Biochemist: A tryptophan on one of the target's helices stands out at this site. The target is an Activator of Hsp90 ATPase homologue 1/2-like C-terminal domain-containing protein from Alphaproteobacteria.

Its sequence is: MDTNVTDRLGSYTRRGDLADMRFERRYPRPIETVWAALTDPARLADWMGPARVEPWLGGAFELMTDRAQPMIGRILAWEPPTVLEFSWTMGSDRHSVARYELSRDGAGTRMVFTQTGVGYEAIGLMLPGWHHYYELLGQHLAGAPQALSWPRWRELQGMYLAEYGLEGVLTESSCAKEQPGATG

The starting design, an 89-residue minibinder, is: MLSSDEREELLEDARRYYEQAVRIFGIRSNRSGRSREDERRLGRLLRNAFLDVVEAIAEEEDDDDDDDDDDDIDEHLRAFLRLFLAIIF

Folding the sequences together gives this model.
Amino acid sequence: MDTNVTDRLGSYTRRGDLADMRFERRYPRPIETVWAALTDPARLADWMGPARVEPWLGGAFELMTDRAQPMIGRILAWEPPTVLEFSWTMGSDRHSVARYELSRDGAGTRMVFTQTGVGYEAIGLMLPGWHHYYELLGQHLAGAPQALSWPRWRELQGMYLAEYGLEGVLTESSCAKEQPGATG
Amino acid sequence: MLSSDEREELLEDARRYYEQAVRIFGIRSNRSGRSREDERRLGRLLRNAFLDVVEAIAEEEDDDDDDDDDDDIDEHLRAFLRLFLAIIF
């Protein structure tokens, strides 16, 4: 299988110790179908993970519920089929805000995903993570779901490092790896 | 499918990312003041997922011929990666 076809890389803007990320995608499916893939737990389970979604302002948006809900969120905007926005508090005391904006694009859908207020120190790991999840979303929408893949994530990480020069962020996070003469 | 050398490299790779996640998670916790119980629980989940990868790789030290060994390693890496990403998102 040739996996060298790669969607446009996501982007980010650094704000001190924080960053904001953005992905733009086009899917060849109707907007209502893409909306369902983002909001229906049965669909989320196919490409993202087990979920609980309460479809209203202030409702829960929770992922990986089979593992004690490591991703916990509250819906901040619910405007089907165009806007889903929620807070996210997993792995940090800071509330990041995730937002999907969908618009019709001919017979297909344009999706803009943003996540604001994440820690800059992990951006080199997070960007390839979201990139890979949106590959899986596309495969779900095409009726050919695939599983999250460690080798693909590593391949994408290399592409993001090459594009943005993020090695210093990972290296700073891994100070134990800075040993002169031992590792080349 | 994976050679012994490839399995060892994969284990070292996964260990490196596990250690990076622990450091990233600890940095955010220090700044956040989040519940220490929640932090310990998440740390245990991540550690257990990583240890499942280690065990899968060790059991596939193989002469046994179970061609599904690589599928077992892949499944545990997938679970680890999913949790790893969820913790850092």
């Amino acid at each position: 299988m040739d996996t060298n076809v790669t969607d446009r890389l996501g982007s980010y803007t650094r704000r001190g110790d924080l960053a904001d990320m953005r992905f733009e995608r086009r899917y060849p499916r109707p907007i209502e179908t893409v909306w369902a893939a983002l909001t229906d737990p049965a669909r989320l389970a196919d490409w993202m993970g087990p979920a609980r979604v309460e479809p209203w302002l202030g409702g829960a948006f929770e992922l990986m519920t089979d593992r004690a809900q490591p991703m916990i969120g509250r819906i901040l905007a619910w405007e089907p089929p165009t806007v889903l926005e929620f807070s996210w508090t997993m792995g940090s005391d800071r509330h990041s805000v995730a937002r999907y904006e969908l618009s019709r694009d001919g017979a297909g859908t344009r999706m803009v995903f943003t996540q604001t207020g994440v820690g800059y120190e992990a951006i080199g790991l997070m960007l390839p993570g979201w990139h890979h999840y949106y590959e899986l979303l596309g495969q779900h929408l095409a009726g050919a779901p695939q599983a999250l893949s460690w080798p693909r994530w590593r391949e994408l990480q290399g592409m993001y490092l090459a594009e943005y020069g993020l090695e210093g962020v990972l290296t700073e996070s891994s100070c134990a790896k800075e040993q002169p003469g031992a590792t080349g | 499918m994976l050679s012994s050398d490839e399995r060892e490299e994969l284990l070292e790779d996964a260990r490196r990312y596990y250690e990076q996640a622990v450091r990233i998670f600890g940095i955010r916790s220090n700044r956040s003041g989040r519940s220490r119980e929640d932090e310990r629980r998440l740390g245990r989940l991540l550690r257990n997922a990583f240890l499942d990868v280690v065990e899968a790789i060790a059991e596939e030290e193989d002469d046994d011929d179970d061609d599904d060994d690589d599928d077992d390693i892949d499944e545990h890496l997938r679970a680890f990666l999913r949790l790893f990403l969820a913790i850092i998102f």

Structural biologist: That is the target's Trp150. Every structure and binding effect we discuss is computed, not measured.

Biochemist: Is the binder swap Tyr17Arg an improvement over the starting sequence?

Structural biologist: No, it is predicted to be a large step backward. Tyr17, on the binder's first helix, lies against target Leu125, Trp150 and Trp153 and hydrogen-bonds to Arg154 and Gln157. With arginine, no reliable complex emerges. Losing the ring and putting a positive charge beside target Arg154 are plausible causes.

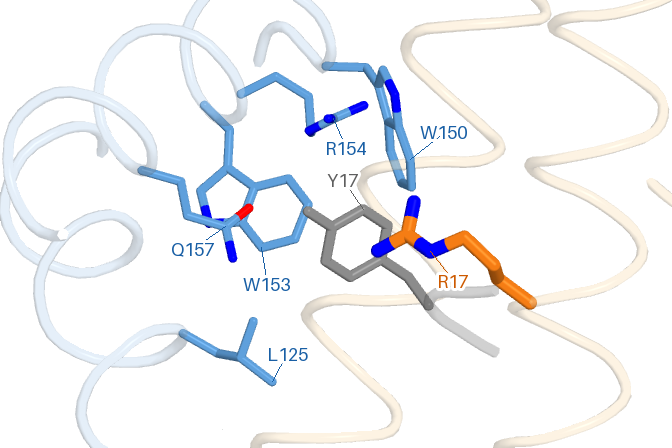
Tyr17Arg laid onto the earlier pose, with the old side chain gray, the new one orange, and target Leu125, Trp150, Trp153, Arg154 and Gln157 blue. Each close-up shows one of several predicted models, with close polar atoms joined by dashes; the text follows the consensus of the predictions, so the two can differ.

Biochemist: What does Ser32Asp + Ala86Val do to binding?

Structural biologist: Nothing notable; predicted binding holds steady, so the parent sequence stays. On the first helix, Asp32 forms a salt bridge to target Arg94, where serine has no regular partner. On the third, position 86 trades contact with target Met71 for a backbone hydrogen bond to Trp88. Hydrogen bonds lost at target Trp150 and Arg154 may offset these gains.

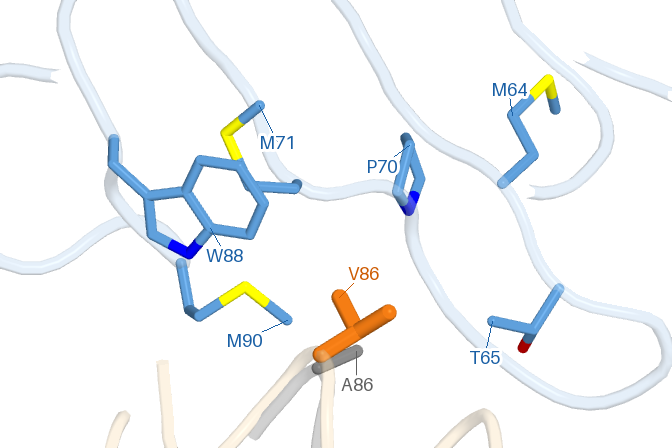
Ala86Val with target Met64, Met71, Trp88 and Met90.

Biochemist: Would you call Asp13Phe affinity-enhancing, affinity-reducing or neutral?

Structural biologist: Strongly affinity-reducing, by prediction. Asp13, on the first helix, hydrogen-bonds to target Trp150 and pairs with the charge of Arg154. Phenylalanine can do neither, which may be why this design has no dependable placement.

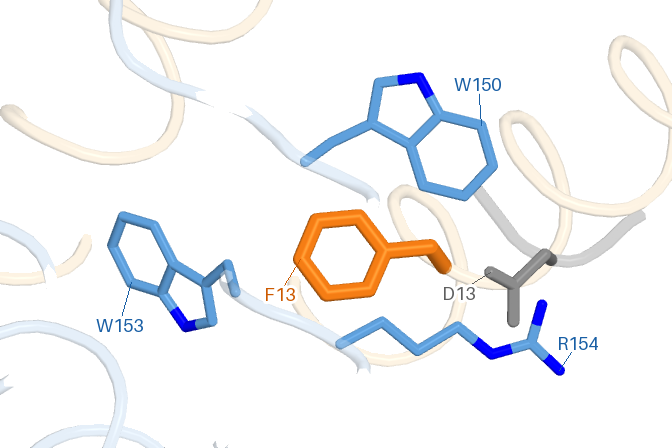
Asp13Phe with target Trp150, Trp153 and Arg154.

Biochemist: Does Leu42Tyr leave binding better or worse than the parent sequence?

Structural biologist: Neither; modelled binding is about equal, and leucine stays. This second-helix position shifts from target Pro70 to Gln69 and Met90, suggesting room for a ring but little reward.

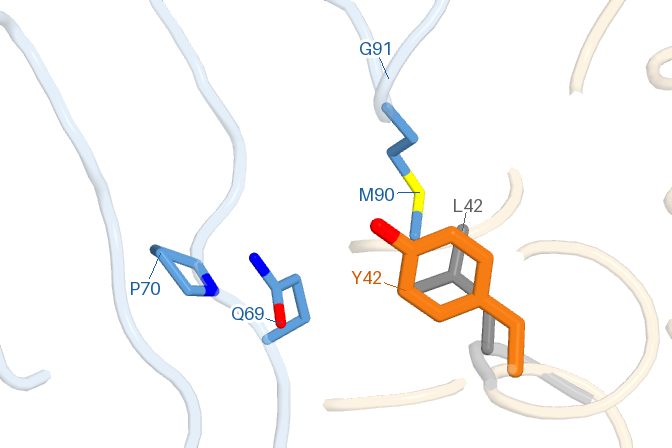
Leu42Tyr with target Gln69, Pro70 and Met90.

Biochemist: Is the binder improved by Arg82Phe?

Structural biologist: It appears not; predicted binding worsens sharply. Arg82, on the third helix, rests against target Met64, whereas the new design finds no convincing fit. A rigid ring may not go where a flexible chain can, though that contact alone hardly explains the loss.

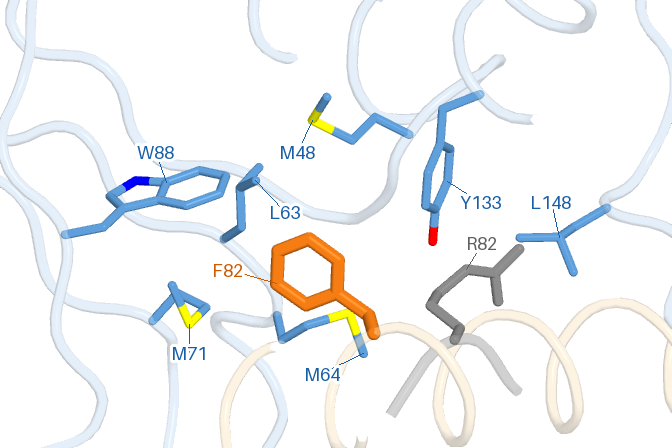
Arg82Phe with target Met48, Met64, Tyr133 and Leu148.

Biochemist: Is Leu81Ala + Phe89Met an improvement over the parent sequence?

Structural biologist: No, it is a large computed setback. On the third helix, Ala81 still meets target Trp150 and Trp153 but loses Leu148. At the binder's tip, Met89 keeps target Met126, Gly129, Trp130 and Tyr133 but loses Met71. Poorer filling of this hydrophobic surface seems likely, although the swaps' effects cannot be separated.

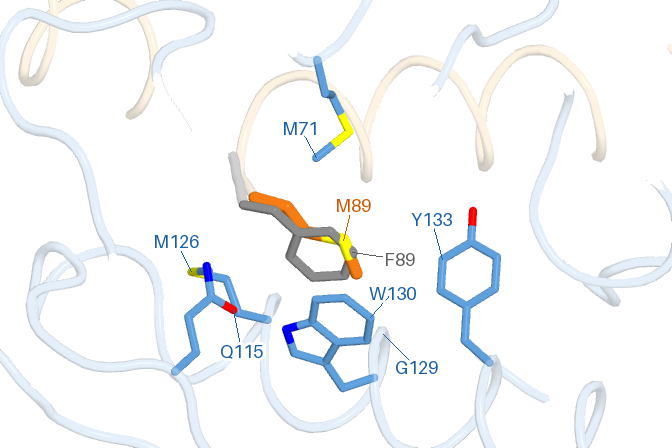
Phe89Met with target Met71, Met126, Trp130 and Tyr133.

Biochemist: What does Arg31Lys + Leu81Phe do to binding?

Structural biologist: It greatly weakens predicted binding. In the parent sequence, first-helix Arg31 forms a salt bridge with target Glu121, and Leu81 nestles among target Leu148, Trp150 and Trp153. This design cannot be placed reliably. Lysine retains the charge, so crowding by phenylalanine is plausible, but either swap could be responsible.

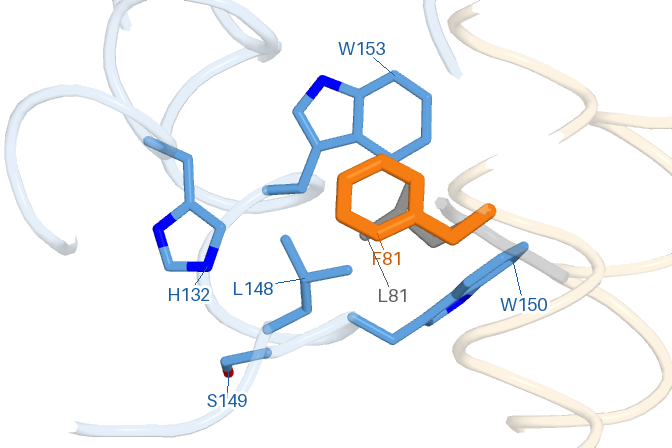
Leu81Phe with target Leu148, Trp150 and Trp153.

Biochemist: How would you classify Gln20Leu + Ser32Phe for affinity?

Structural biologist: Affinity-enhancing in the predictions, so this design becomes the parent sequence. On the first helix, position 20 moves from target Ser174 to Thr171 and Cys175, while Phe32 reaches target Leu18. Binder Arg16 also gains a salt bridge to target Glu172. Burying more nonpolar surface probably helps, but neither swap earns the credit alone.

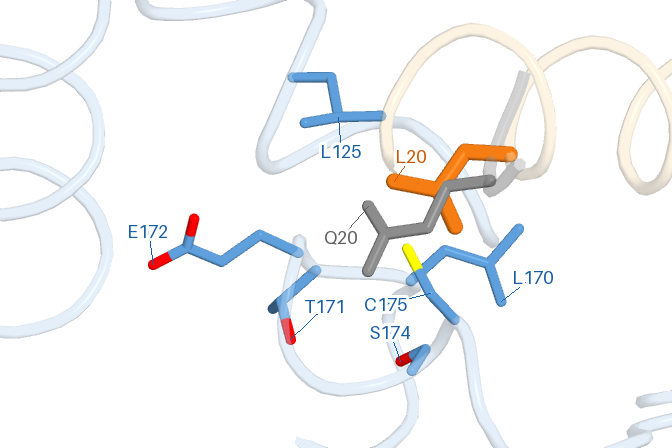
Gln20Leu with target Thr171, Glu172, Ser174 and Cys175.

Biochemist: Is binding better or worse with Arg41Tyr?

Structural biologist: Neither; it is expected to be about equal, and arginine stays. Both side chains lean on target Gln69 from the second helix, so the charge seems dispensable.

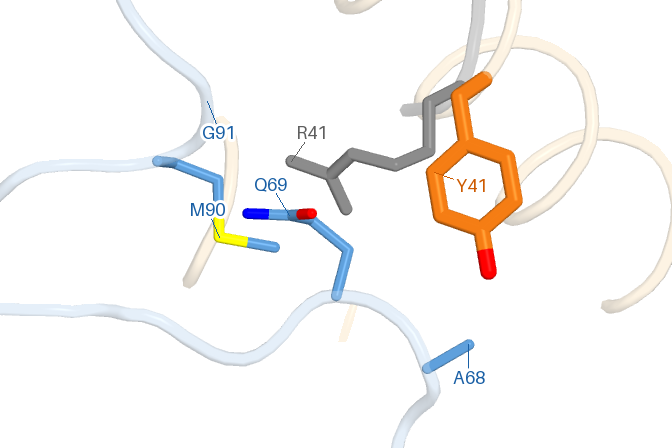
Arg41Tyr with target Ala68, Gln69 and Met90.

Biochemist: Does Tyr17His improve the binder?

Structural biologist: It appears so; predicted binding strengthens, and the swap joins the parent sequence. Histidine keeps target Trp150, Trp153, Arg154 and Glu172 while giving up Leu125 and Gln157. Binder Asp13 recovers a hydrogen bond to target Trp150 that the previous parent lacks. Perhaps the smaller ring preserves aromatic packing while letting its neighbour settle.

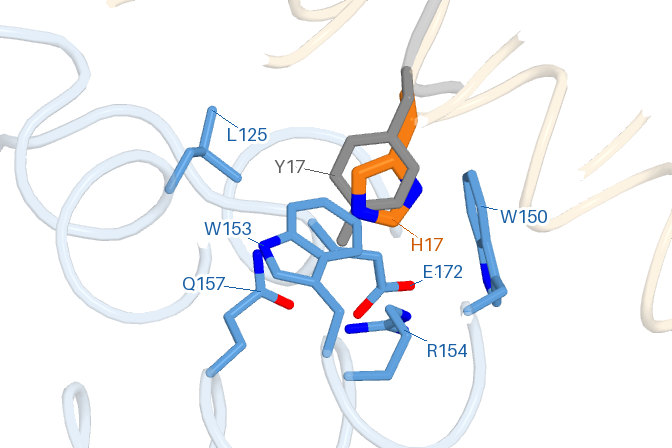
Tyr17His with target Trp150, Trp153, Arg154 and Glu172.

Biochemist: Is Leu20Ile an improvement over this parent sequence?

Structural biologist: No, it is predicted to be on par, so leucine stays. Isoleucine keeps target Leu170 and Thr171 and exchanges Leu125 and Cys175 for Glu172. Either branching pattern seems acceptable.

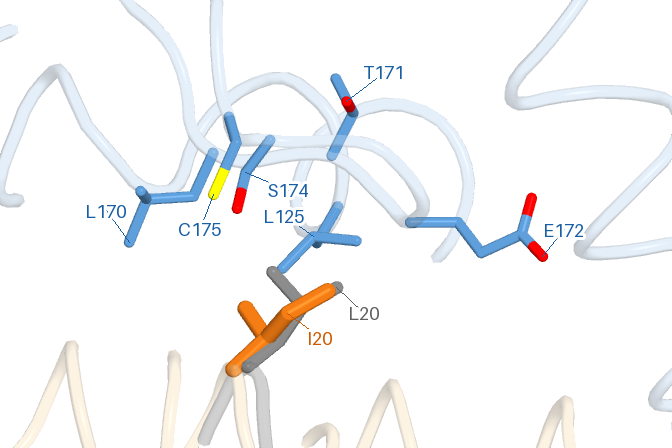
Leu20Ile with target Leu125, Leu170, Thr171, Glu172 and Cys175.

Biochemist: What does Phe84Met do to binding?

Structural biologist: Little; computed binding holds steady, and the swap is dropped. On the third helix, phenylalanine touches target Leu125 and Trp153, while methionine touches Trp150 and Trp153. A flexible hydrophobic chain apparently stands in for the ring.

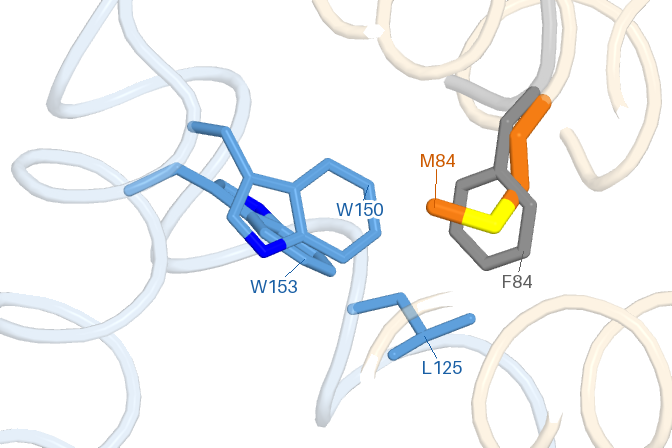
Phe84Met with target Leu125, Trp150 and Trp153.

Biochemist: Is Ala86Ser affinity-enhancing, affinity-reducing or neutral?

Structural biologist: Neutral, as modelled, so alanine remains. In the current parent sequence, its backbone hydrogen-bonds to target Trp88; serine instead contacts target Met71. The added hydroxyl brings no evident benefit.

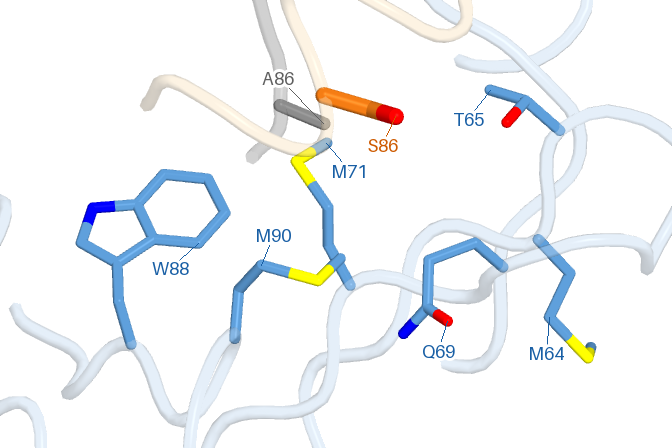
Ala86Ser with target Met64, Met71 and Trp88.

Biochemist: Does Leu42Gln leave binding better or worse?

Structural biologist: Neither; predicted binding is much the same, and leucine is retained. It sits against target Met90, while glutamine only grazes Met90 and Asp93, suggesting that this packing contributes little.

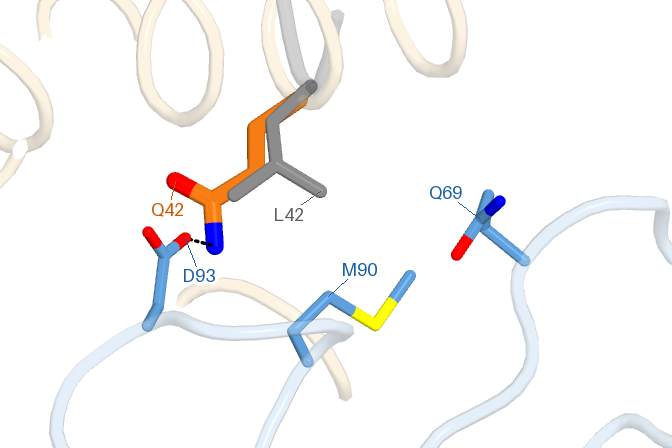
Leu42Gln with target Gln69, Met90 and Asp93.

Biochemist: Is the binder improved by Arg31Gln + Leu83Arg?

Structural biologist: It appears not; computed binding worsens. Gln31 loses arginine's salt bridges to target Asp17 and Glu121. On the third helix, position 83 gives up target Met64 and brings a positive charge near target Arg67. Lost attraction, new repulsion or both could account for it.

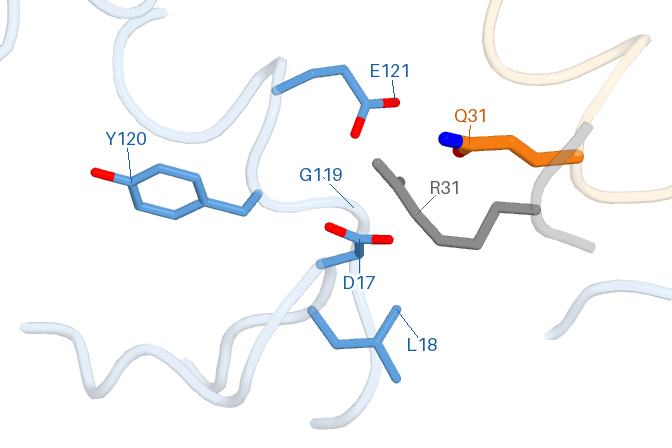
Arg31Gln with target Asp17, Leu18 and Glu121.

Biochemist: Which design comes out best overall?

Structural biologist: The one carrying Tyr17His + Gln20Leu + Ser32Phe. It is predicted to bind far better than the start, with a confidently modelled interface.

Its sequence is: MLSSDEREELLEDARRHYELAVRIFGIRSNRFGRSREDERRLGRLLRNAFLDVVEAIAEEEDDDDDDDDDDDIDEHLRAFLRLFLAIIF

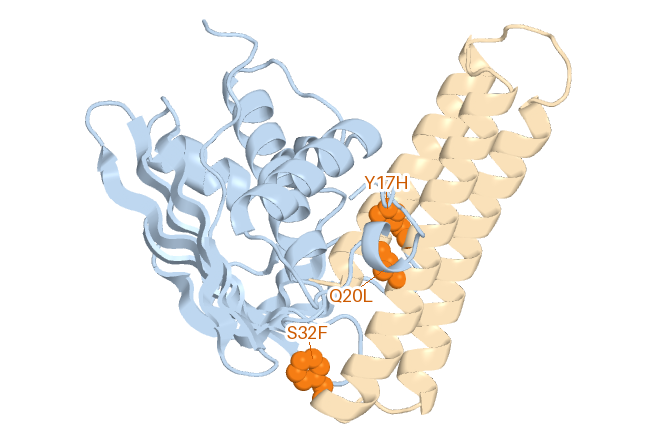
The final complex, with the target pale blue, the binder pale orange, and the side chains from Tyr17His + Gln20Leu + Ser32Phe as orange spheres.

Biochemist: So what does this target want from a binder?

Structural biologist: The predictions favor close packing around target Trp150 and Trp153, supplied by a compact ring at binder position 17, where histidine beats tyrosine, leucine at 81, and phenylalanine or methionine at 84. Binder Asp13 complements target Trp150 and Arg154, and binder Phe89 covers the patch around target Trp130 and Tyr133.

They also favor an aliphatic side chain at binder position 20, near target Leu170 and Thr171, together with phenylalanine at 32, which ends up against target His95. Binder Arg31 faces acidic target Asp17 and Glu121, while binder Arg82 and Leu83 meet target Met64. Binder positions 41, 42 and 86 tolerate the swaps tried without benefiting.

In the binder, the predictions argue against arginine at 17 and phenylalanine at 13 or 82. Less certainly, because those swaps come in pairs, they discourage resizing Leu81, replacing Phe89, removing the charge at 31 or adding a positive one at 83.